# Fitting a nanobody to a mycobacterial GTP cyclohydrolase 1 type 2 homolog

A binder for this site has to satisfy several kinds of chemistry at once. A helix presents acidic side chains beside nonpolar ones, a nearby strand offers backbone hydrogen bonds, and a tryptophan lies near the end of the chain. Covering the nonpolar surface is favorable, but polar groups buried along with it need partners to replace the water they lose.

The target is a GTP cyclohydrolase 1 type 2 homolog from Mycobacterium, possibly a single domain of it: MSVRLADVIEVLDQAYPPRLAESWDSVGLVCGDPADVVDSVTVAVDATAAVVDEVPEGGLLLAHHPLLLRGVDTVAASTPKGALVHRLIRSGRSLFTAHTNADSASPGSPTRWRRRWV

The starting nanobody is: QVQLQESGGGLVAAGGSLRLSCAASGNTSLIIMMGWYRQAPGKERELVASILITGTIDYADSVKGRFTISRDNAKNTVYLAMASLKPEDTAVYYCAAKTPFILTSPSKPGPEPVYWGQGTQVTVSS

The two are predicted to dock like this:
């Protein structure tokens, strides 16, 4: 049976409980359908365009820094952040943020984020 | 990284019951699925039962209603309760655990996504 995004989210929520995030923070699933199949998890510090392009189609991007922390008025593809959201959705890619909750759950250097997963 | 240790195999008469156990150790926080496979002589390894971290369970058609998979989250252990055993259930039973396939950016290969136990023999006599 295939692993779904909901299954990966459960692993991440157990490792990085959302309740540990600072009150101003934005953590958890940013983009993606929990019912979708997910074949890979790519770990990065930031969800930049270059990083998104490295994610296999249908894969989850696990980023340390929030893409949409202060929110947005629009996700139109004509805007930089909207273009990234459209790129993710159209390719079946998803985006999840583990930020201050991750720092709290695994105290230490935030610069070691990628090393925590390998 | 993840080590799996099976127990509970043995010889049992047809119609009997056995309970297999599989304890996971090592880096178990990434385990997203655990399950049981079996391989009879001259046959390919086949899925028997699996359980996802979300609780979704899958059984092979040949064991539905007779086998029950369960998990003890506190012990990182899965069980296979086998009832109404038939000679056709004779096989080596393997525990398996799956982790997400993890990549880093810039790309670095992650660990292999599937881990296997050494297997435990189940023999069902006529």
């Amino acid at each position: 049976m295939s692993v779904r995004l909901a299954d990966v989210i459960e692993v991440l929520d157990q490792a990085y409980p959302p309740r540990l995030a600072e009150s101003w923070d934005s953590v958890g699933l940013v983009c993606g359908d929990p019912a979708d199949v997910v074949d890979s998890v790519t770990v990065a510090v930031d969800a930049t365009a270059a990083v998104v392009d490295e994610v296999p189609e249908g894969g989850l991007l696990l980023a340390h820094h929030p893409l949409l922390l202060r929110g947005v008025d629009t996700v139109a593809a004509s805007t930089p952040k909207g273009a990234l959201v459209h790129r993710l959705i159209r390719s079946g890619r998803s985006l999840f943020t583990a930020h201050t909750n991750a720092d709290s759950a695994s105290p230490g250097s935030p610069t070691r984020w990628r090393r925590r997963w390998v | 990284q993840v080590q799996l240790q099976e127990s509970g195999g043995g010889l049992v008469a047809a119609g009997g019951s056995l309970r297999l156990s599989c304890a996971a150790s090592g880096n178990t926080s990434l385990i997203i699925m655990m399950g049981w496979y079996r391989q009879a002589p001259g046959k390919e390894r086949e899925l028997v039962a699996s359980i996802l971290i979300t609780g979704t369970i899958d059984y092979a058609d040949s064991v539905k209603g007779r086998f029950t998979i369960s998990r003890d989250n506190a012990k990182n252990t899965v069980y296979l309760a086998m009832a109404s055993l038939k000679p056709e259930d004779t096989a080596v039973y393997y525990c398996a655990a799956k982790t997400p396939f993890i990549l880093t950016s810039p790309s670095k290969p992650g660990p292999e996504p599937v881990y296997w136990g050494q297997g435990t023999q189940v023999t069902v006599s006529s």

Residues are numbered sequentially along each chain, without an antibody numbering scheme. All structures and effects here are computed, with each effect drawn from a comparison of predicted interfaces and none from measurement.

The nanobody's CDR1 and CDR2 loops meet the target helix around Asp7, while CDR3 runs along the strand containing Val41 and Val43. Each variant is built from and compared with the current lead, the best design so far.

## Leucine 30 to valine

Leu30, in CDR1, rests against the target's Trp117. With valine here, predicted binding is reduced. Val30 only grazes Arg116 and Trp117, the pose shifts, and the binder's Ile102 also loses Trp117. Valine is probably too short to reach the ring well.

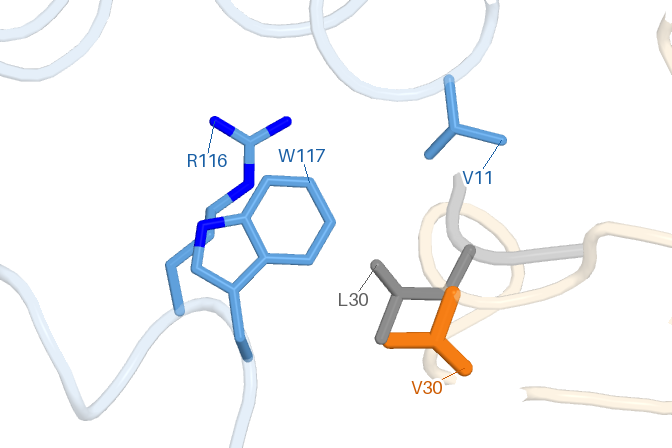
Leucine 30 to valine beside the target's Val11, Arg116 and Trp117, with the old side chain gray, the new one orange and target residues blue. Each close-up shows one of several predicted models, with close polar atoms joined by dashes; the text follows the consensus of the predictions, so the two can differ.

## Proline 106 to leucine

Pro106, in CDR3, lightly brushes the target's Glu54. Predicted affinity decreases on mutation to leucine. The new residue finds no lasting contact, and neighboring Ser105 loses its hydrogen bond to Glu54, perhaps because the loop rearranges around the larger side chain.

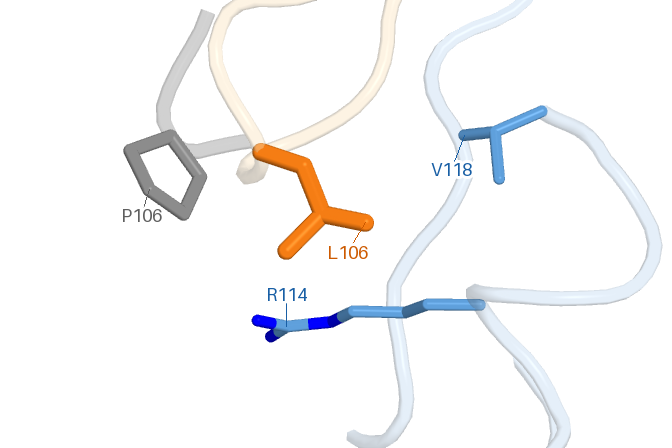
Proline 106 to leucine near the target's Arg114 and Val118, with the old binder superimposed on the new pose.

## Isoleucine 53 to valine

In CDR2, Ile53 lies across the target's Asp7, Glu10 and Val11. Valine leaves predicted binding essentially unchanged. It keeps Asp7 and Glu10 but gives up Val11, which suggests that this last contact is dispensable. The starting design remains the lead.

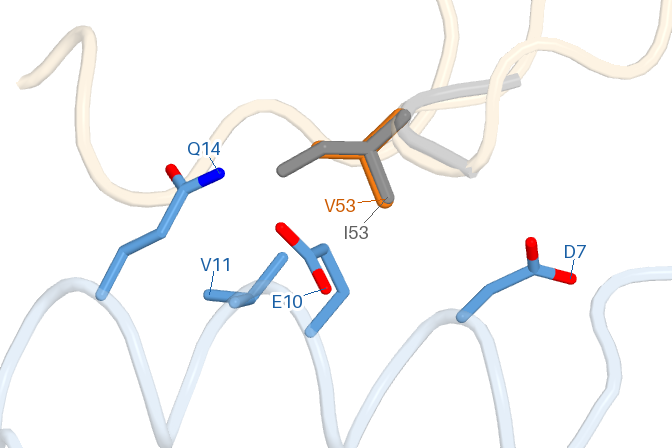
Isoleucine 53 to valine with the target's Asp7, Glu10, Val11 and Gln14.

## Leucine 52 to threonine

Leu52, also in CDR2, sets a hydrocarbon side chain against the target's Asp7. Threonine improves predicted binding, and this variant becomes the current lead.

Thr52 keeps the contact and adds a hydrogen bond to Asp7. Elsewhere, the binder's Ser50 and Lys98 engage the target's Met1, and Thr54 reaches Glu10. The likely lesson is that a covered carboxylate is better served by a hydroxyl than by hydrocarbon alone.

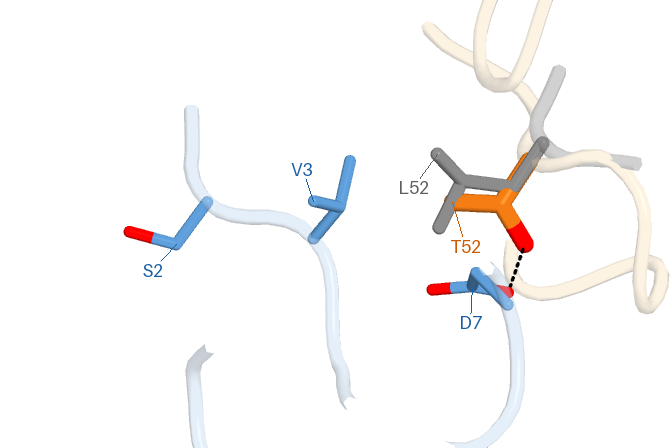
Leucine 52 to threonine with the target's Ser2, Val3 and Asp7.

## Proline 109 to phenylalanine

Pro109, in CDR3, has no persistent contact with the target. Predicted binding is reduced with phenylalanine, which makes none either. The contacts do not explain the loss, although proline may help shape the loop.

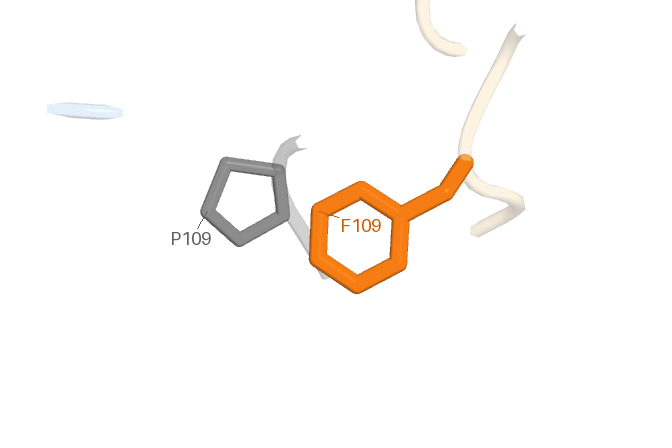
Proline 109 to phenylalanine, with the old binder superimposed on the new pose and no target residue near enough to draw.

## Isoleucine 53 to leucine

Here Ile53, against the target's Asp7, Glu10 and Val11, is exchanged for its isomer. Predicted affinity decreases. Leu53 retains Glu10 and Val11 but leaves Asp7, and the binder's Ile32 loses Asp7 and Val8. Since valine is tolerated, branching at the beta carbon may matter more than size.

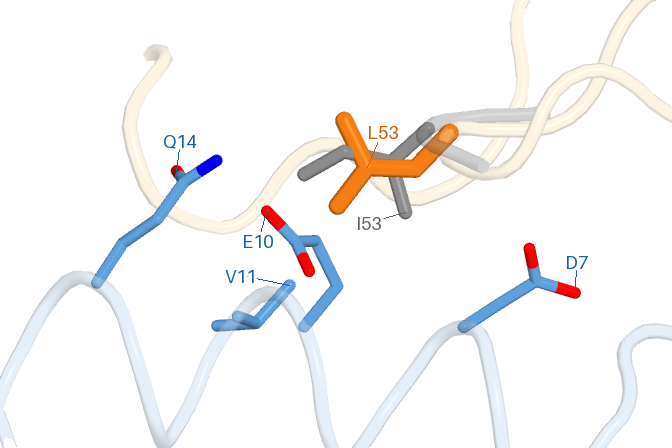
Isoleucine 53 to leucine with the target's Asp7, Glu10, Val11 and Gln14.

## Phenylalanine 101 to asparagine and leucine 103 to tyrosine

Both CDR3 residues form backbone hydrogen bonds with the target's Val41. Phe101 also touches Ser40, and Leu103 touches Thr42 and Pro56. Together, the mutations leave predicted binding about the same, and they are not kept.

The earlier contacts survive, with added backbone bonds from Asn101 to Asp39 and from Tyr103 to Val43. Pairing through the main chain probably explains why such different side chains are accepted.

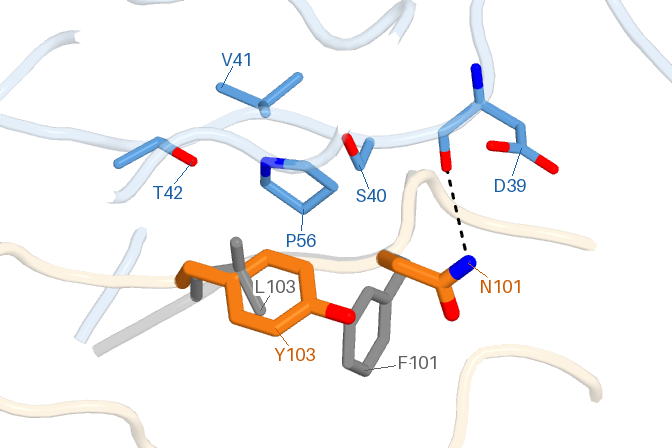
Phenylalanine 101 to asparagine and leucine 103 to tyrosine along the target's Asp39, Ser40, Val41, Thr42 and Pro56.

## Isoleucine 32 to valine and proline 106 to glycine

Ile32, in CDR1, covers the target's Val3, Asp7, Val8 and Val11, while Pro106 skims Glu54. Predicted affinity holds roughly steady, so the lead stands. Val32 loses Val11, and Gly106 still skims Glu54. New contacts from the binder's Lys98 to Val3 and Pro100 to Val41 may compensate.

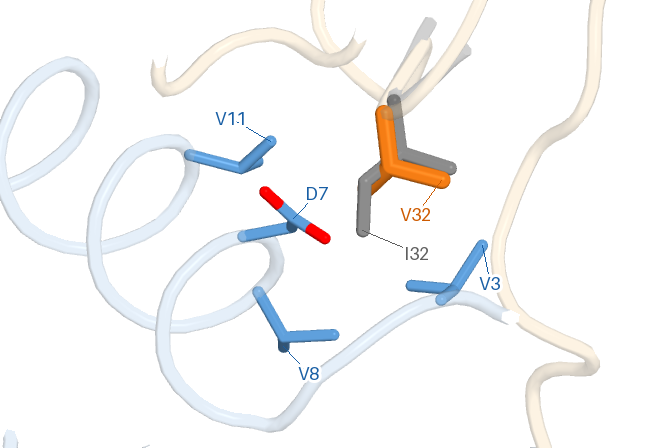
Isoleucine 32 to valine with the target's Val3, Asp7, Val8 and Val11.

## Threonine 54 to valine and lysine 98 to asparagine

Thr54, in CDR2, hydrogen-bonds to the target's Asp7 and touches Glu10. Lys98, in CDR3, bonds to the backbone of Met1. Predicted binding is sharply reduced, and the variant cannot be placed reliably on the target. Valine lacks threonine's hydroxyl and asparagine lacks lysine's reach and charge, so either or both could be responsible.

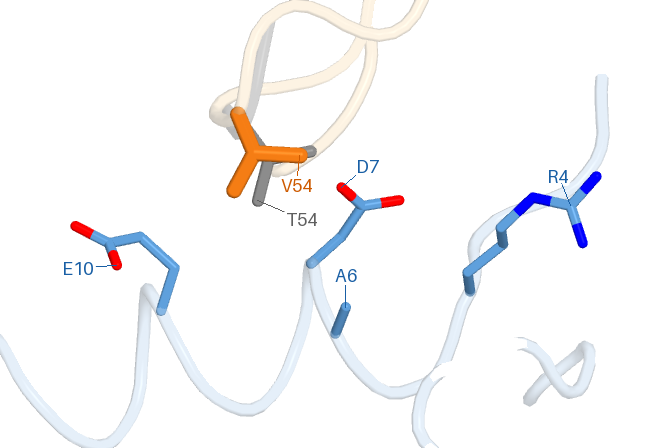
Threonine 54 to valine with the target's Arg4, Ala6, Asp7 and Glu10.

## Isoleucine 32 to leucine and valine 114 to tyrosine

Ile32 sits on the target's Val3, Asp7, Val8 and Val11, whereas the binder's Val114, in CDR3, has no regular partner. Predicted affinity increases, and both mutations enter the current lead.

Leu32 covers the same residues, Tyr114 makes no lasting contact, and the binder's Pro100 settles against Val41 and Trp117. A subtly better fit is plausible, but neither mutation can be credited alone.

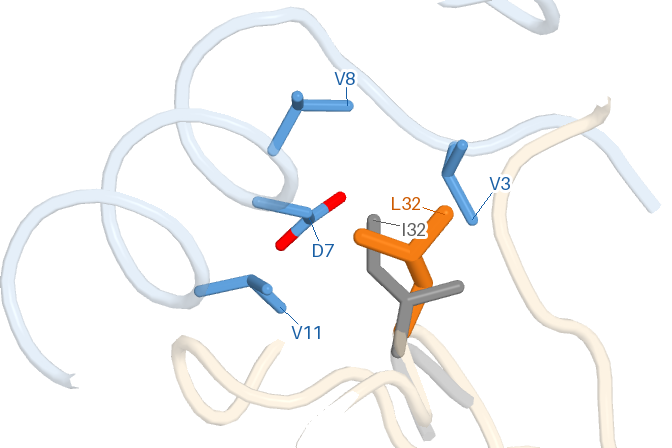
Isoleucine 32 to leucine with the target's Val3, Asp7, Val8 and Val11.

## Isoleucine 31 to phenylalanine

Ile31, in CDR1, makes only glancing contact with the target's Val11. Phenylalanine causes a large decrease in predicted affinity. Its contact with Val11 is just as faint, so the interface offers no clear explanation. Isoleucine may instead support the conformation of CDR1.

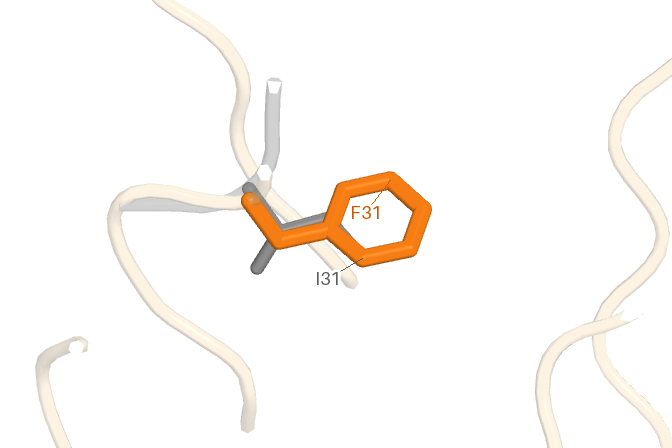
Isoleucine 31 to phenylalanine, with no target residue near enough to draw.

## Leucine 30 to isoleucine

Leu30 still leans on the target's Trp117. Predicted binding is effectively unchanged with isoleucine, and leucine stays. Ile30 preserves the contact that valine weakened, consistent with a need for sufficient nonpolar bulk.

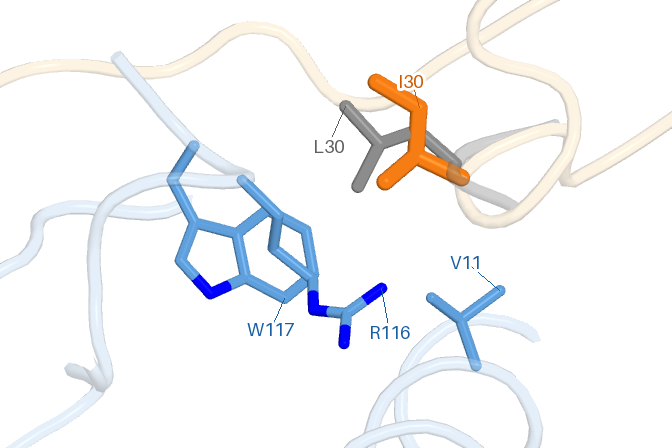
Leucine 30 to isoleucine with the target's Val11, Arg116 and Trp117.

## Isoleucine 53 to threonine and serine 107 to isoleucine

In the current lead, Ile53 contacts the target's Asp7 and Glu10, and Ser107, in CDR3, just reaches Glu54. Predicted affinity decreases steeply.

Thr53 trades its packing for a hydrogen bond to the Asp7 backbone, while Ile107 presses against Glu54. Lost nonpolar contact at 53 or hydrocarbon beside a carboxylate at 107 could each carry the cost.

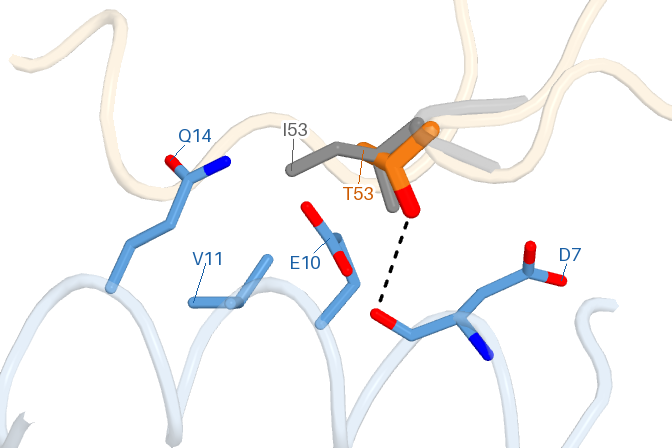
Isoleucine 53 to threonine with the target's Asp7, Glu10, Val11 and Gln14.

## Threonine 52 to histidine and isoleucine 53 to lysine

Thr52 hydrogen-bonds to the target's Asp7, and Ile53 lies against Asp7 and Glu10. With both replaced, predicted binding is greatly reduced.

Yet His52 keeps the bond, and Lys53 adds hydrogen bonds to Asp7 and Gln14, although the binder's Thr54 loses Glu10. The larger side chains may fit CDR2 poorly, but their effects cannot be separated. Extra hydrogen bonds need not raise predicted affinity.

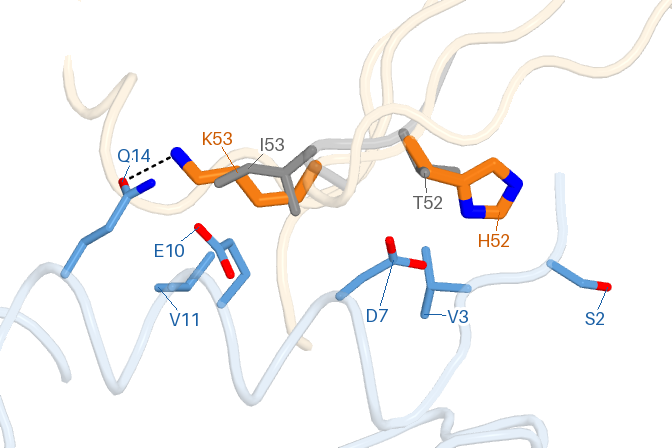
Threonine 52 to histidine and isoleucine 53 to lysine with the target's Ser2, Val3, Asp7, Glu10, Val11 and Gln14.

## Methionine 33 to alanine

Met33, in CDR1, is in contact with the target's Met1 and Val3. Predicted binding is improved with alanine, making this variant the current lead.

Ala33 scarcely meets either residue, but the binder's framework Tyr37 and CDR3 Tyr114 now hydrogen-bond to the Met1 backbone. Removing bulk probably lets the target's N-terminus settle against these polar groups.

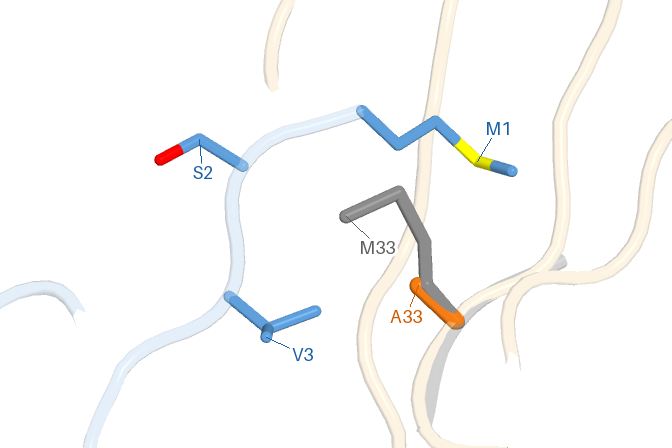
Methionine 33 to alanine with the target's Met1, Ser2 and Val3.

## Isoleucine 31 to proline

Ile31 remains at the fringe of the target's Val11. With proline, predicted affinity decreases greatly. Pro31 meets Trp117, but the pose shifts and the binder's Leu32 loses Val3, Asp7 and Val8. As with phenylalanine, a disturbed CDR1 conformation is a plausible cause.

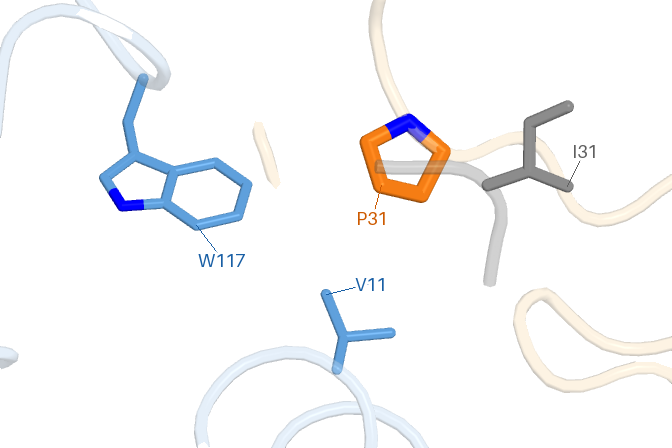
Isoleucine 31 to proline with the target's Val11 and Trp117.

## The final design

The best design carries leucine 52 to threonine, isoleucine 32 to leucine, valine 114 to tyrosine and methionine 33 to alanine. Its interface is modelled with confidence, and its predicted binding is greatly improved over the start.

Its sequence is: QVQLQESGGGLVAAGGSLRLSCAASGNTSLILAMGWYRQAPGKERELVASITITGTIDYADSVKGRFTISRDNAKNTVYLAMASLKPEDTAVYYCAAKTPFILTSPSKPGPEPYYWGQGTQVTVSS

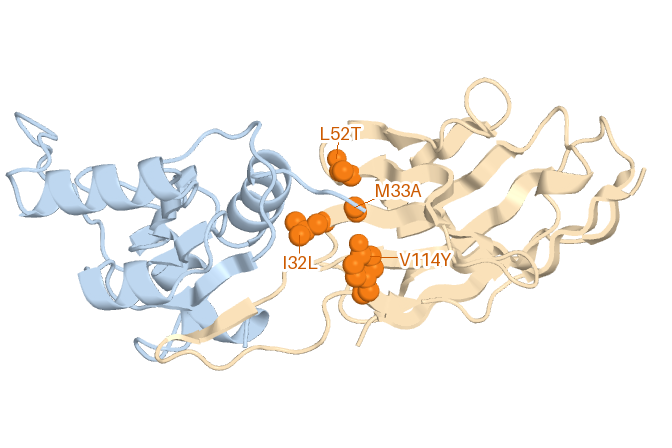
The final complex, with the target pale blue, the nanobody pale orange and side chains that differ from the start as orange spheres.

## What the target asks of a binder

On the helix, the predictions favor small hydroxyl donors for the target's Asp7, supplied by Thr52 and Thr54, with a nonpolar, beta-branched residue between them at 53. They favor aliphatic side chains at binder position 32, over the valine patch, and at 30, where leucine or isoleucine reaches Trp117.

At the target's N-terminus, they favor a small residue at binder position 33, leaving Tyr37, Lys98 and Tyr114 to bond with the Met1 backbone. Along the strand, binder residues 101, 103 and 105 supply backbone pairing, and the side chains at 101 and 103 appear more forgiving.

The predictions disfavor valine at 30, phenylalanine or proline at 31, and leucine at 53, as well as replacing Pro106 with leucine or Pro109 with phenylalanine. Polar residues at 53 and the loss of Thr54 or Lys98 also warrant caution, although these appear only in paired mutations.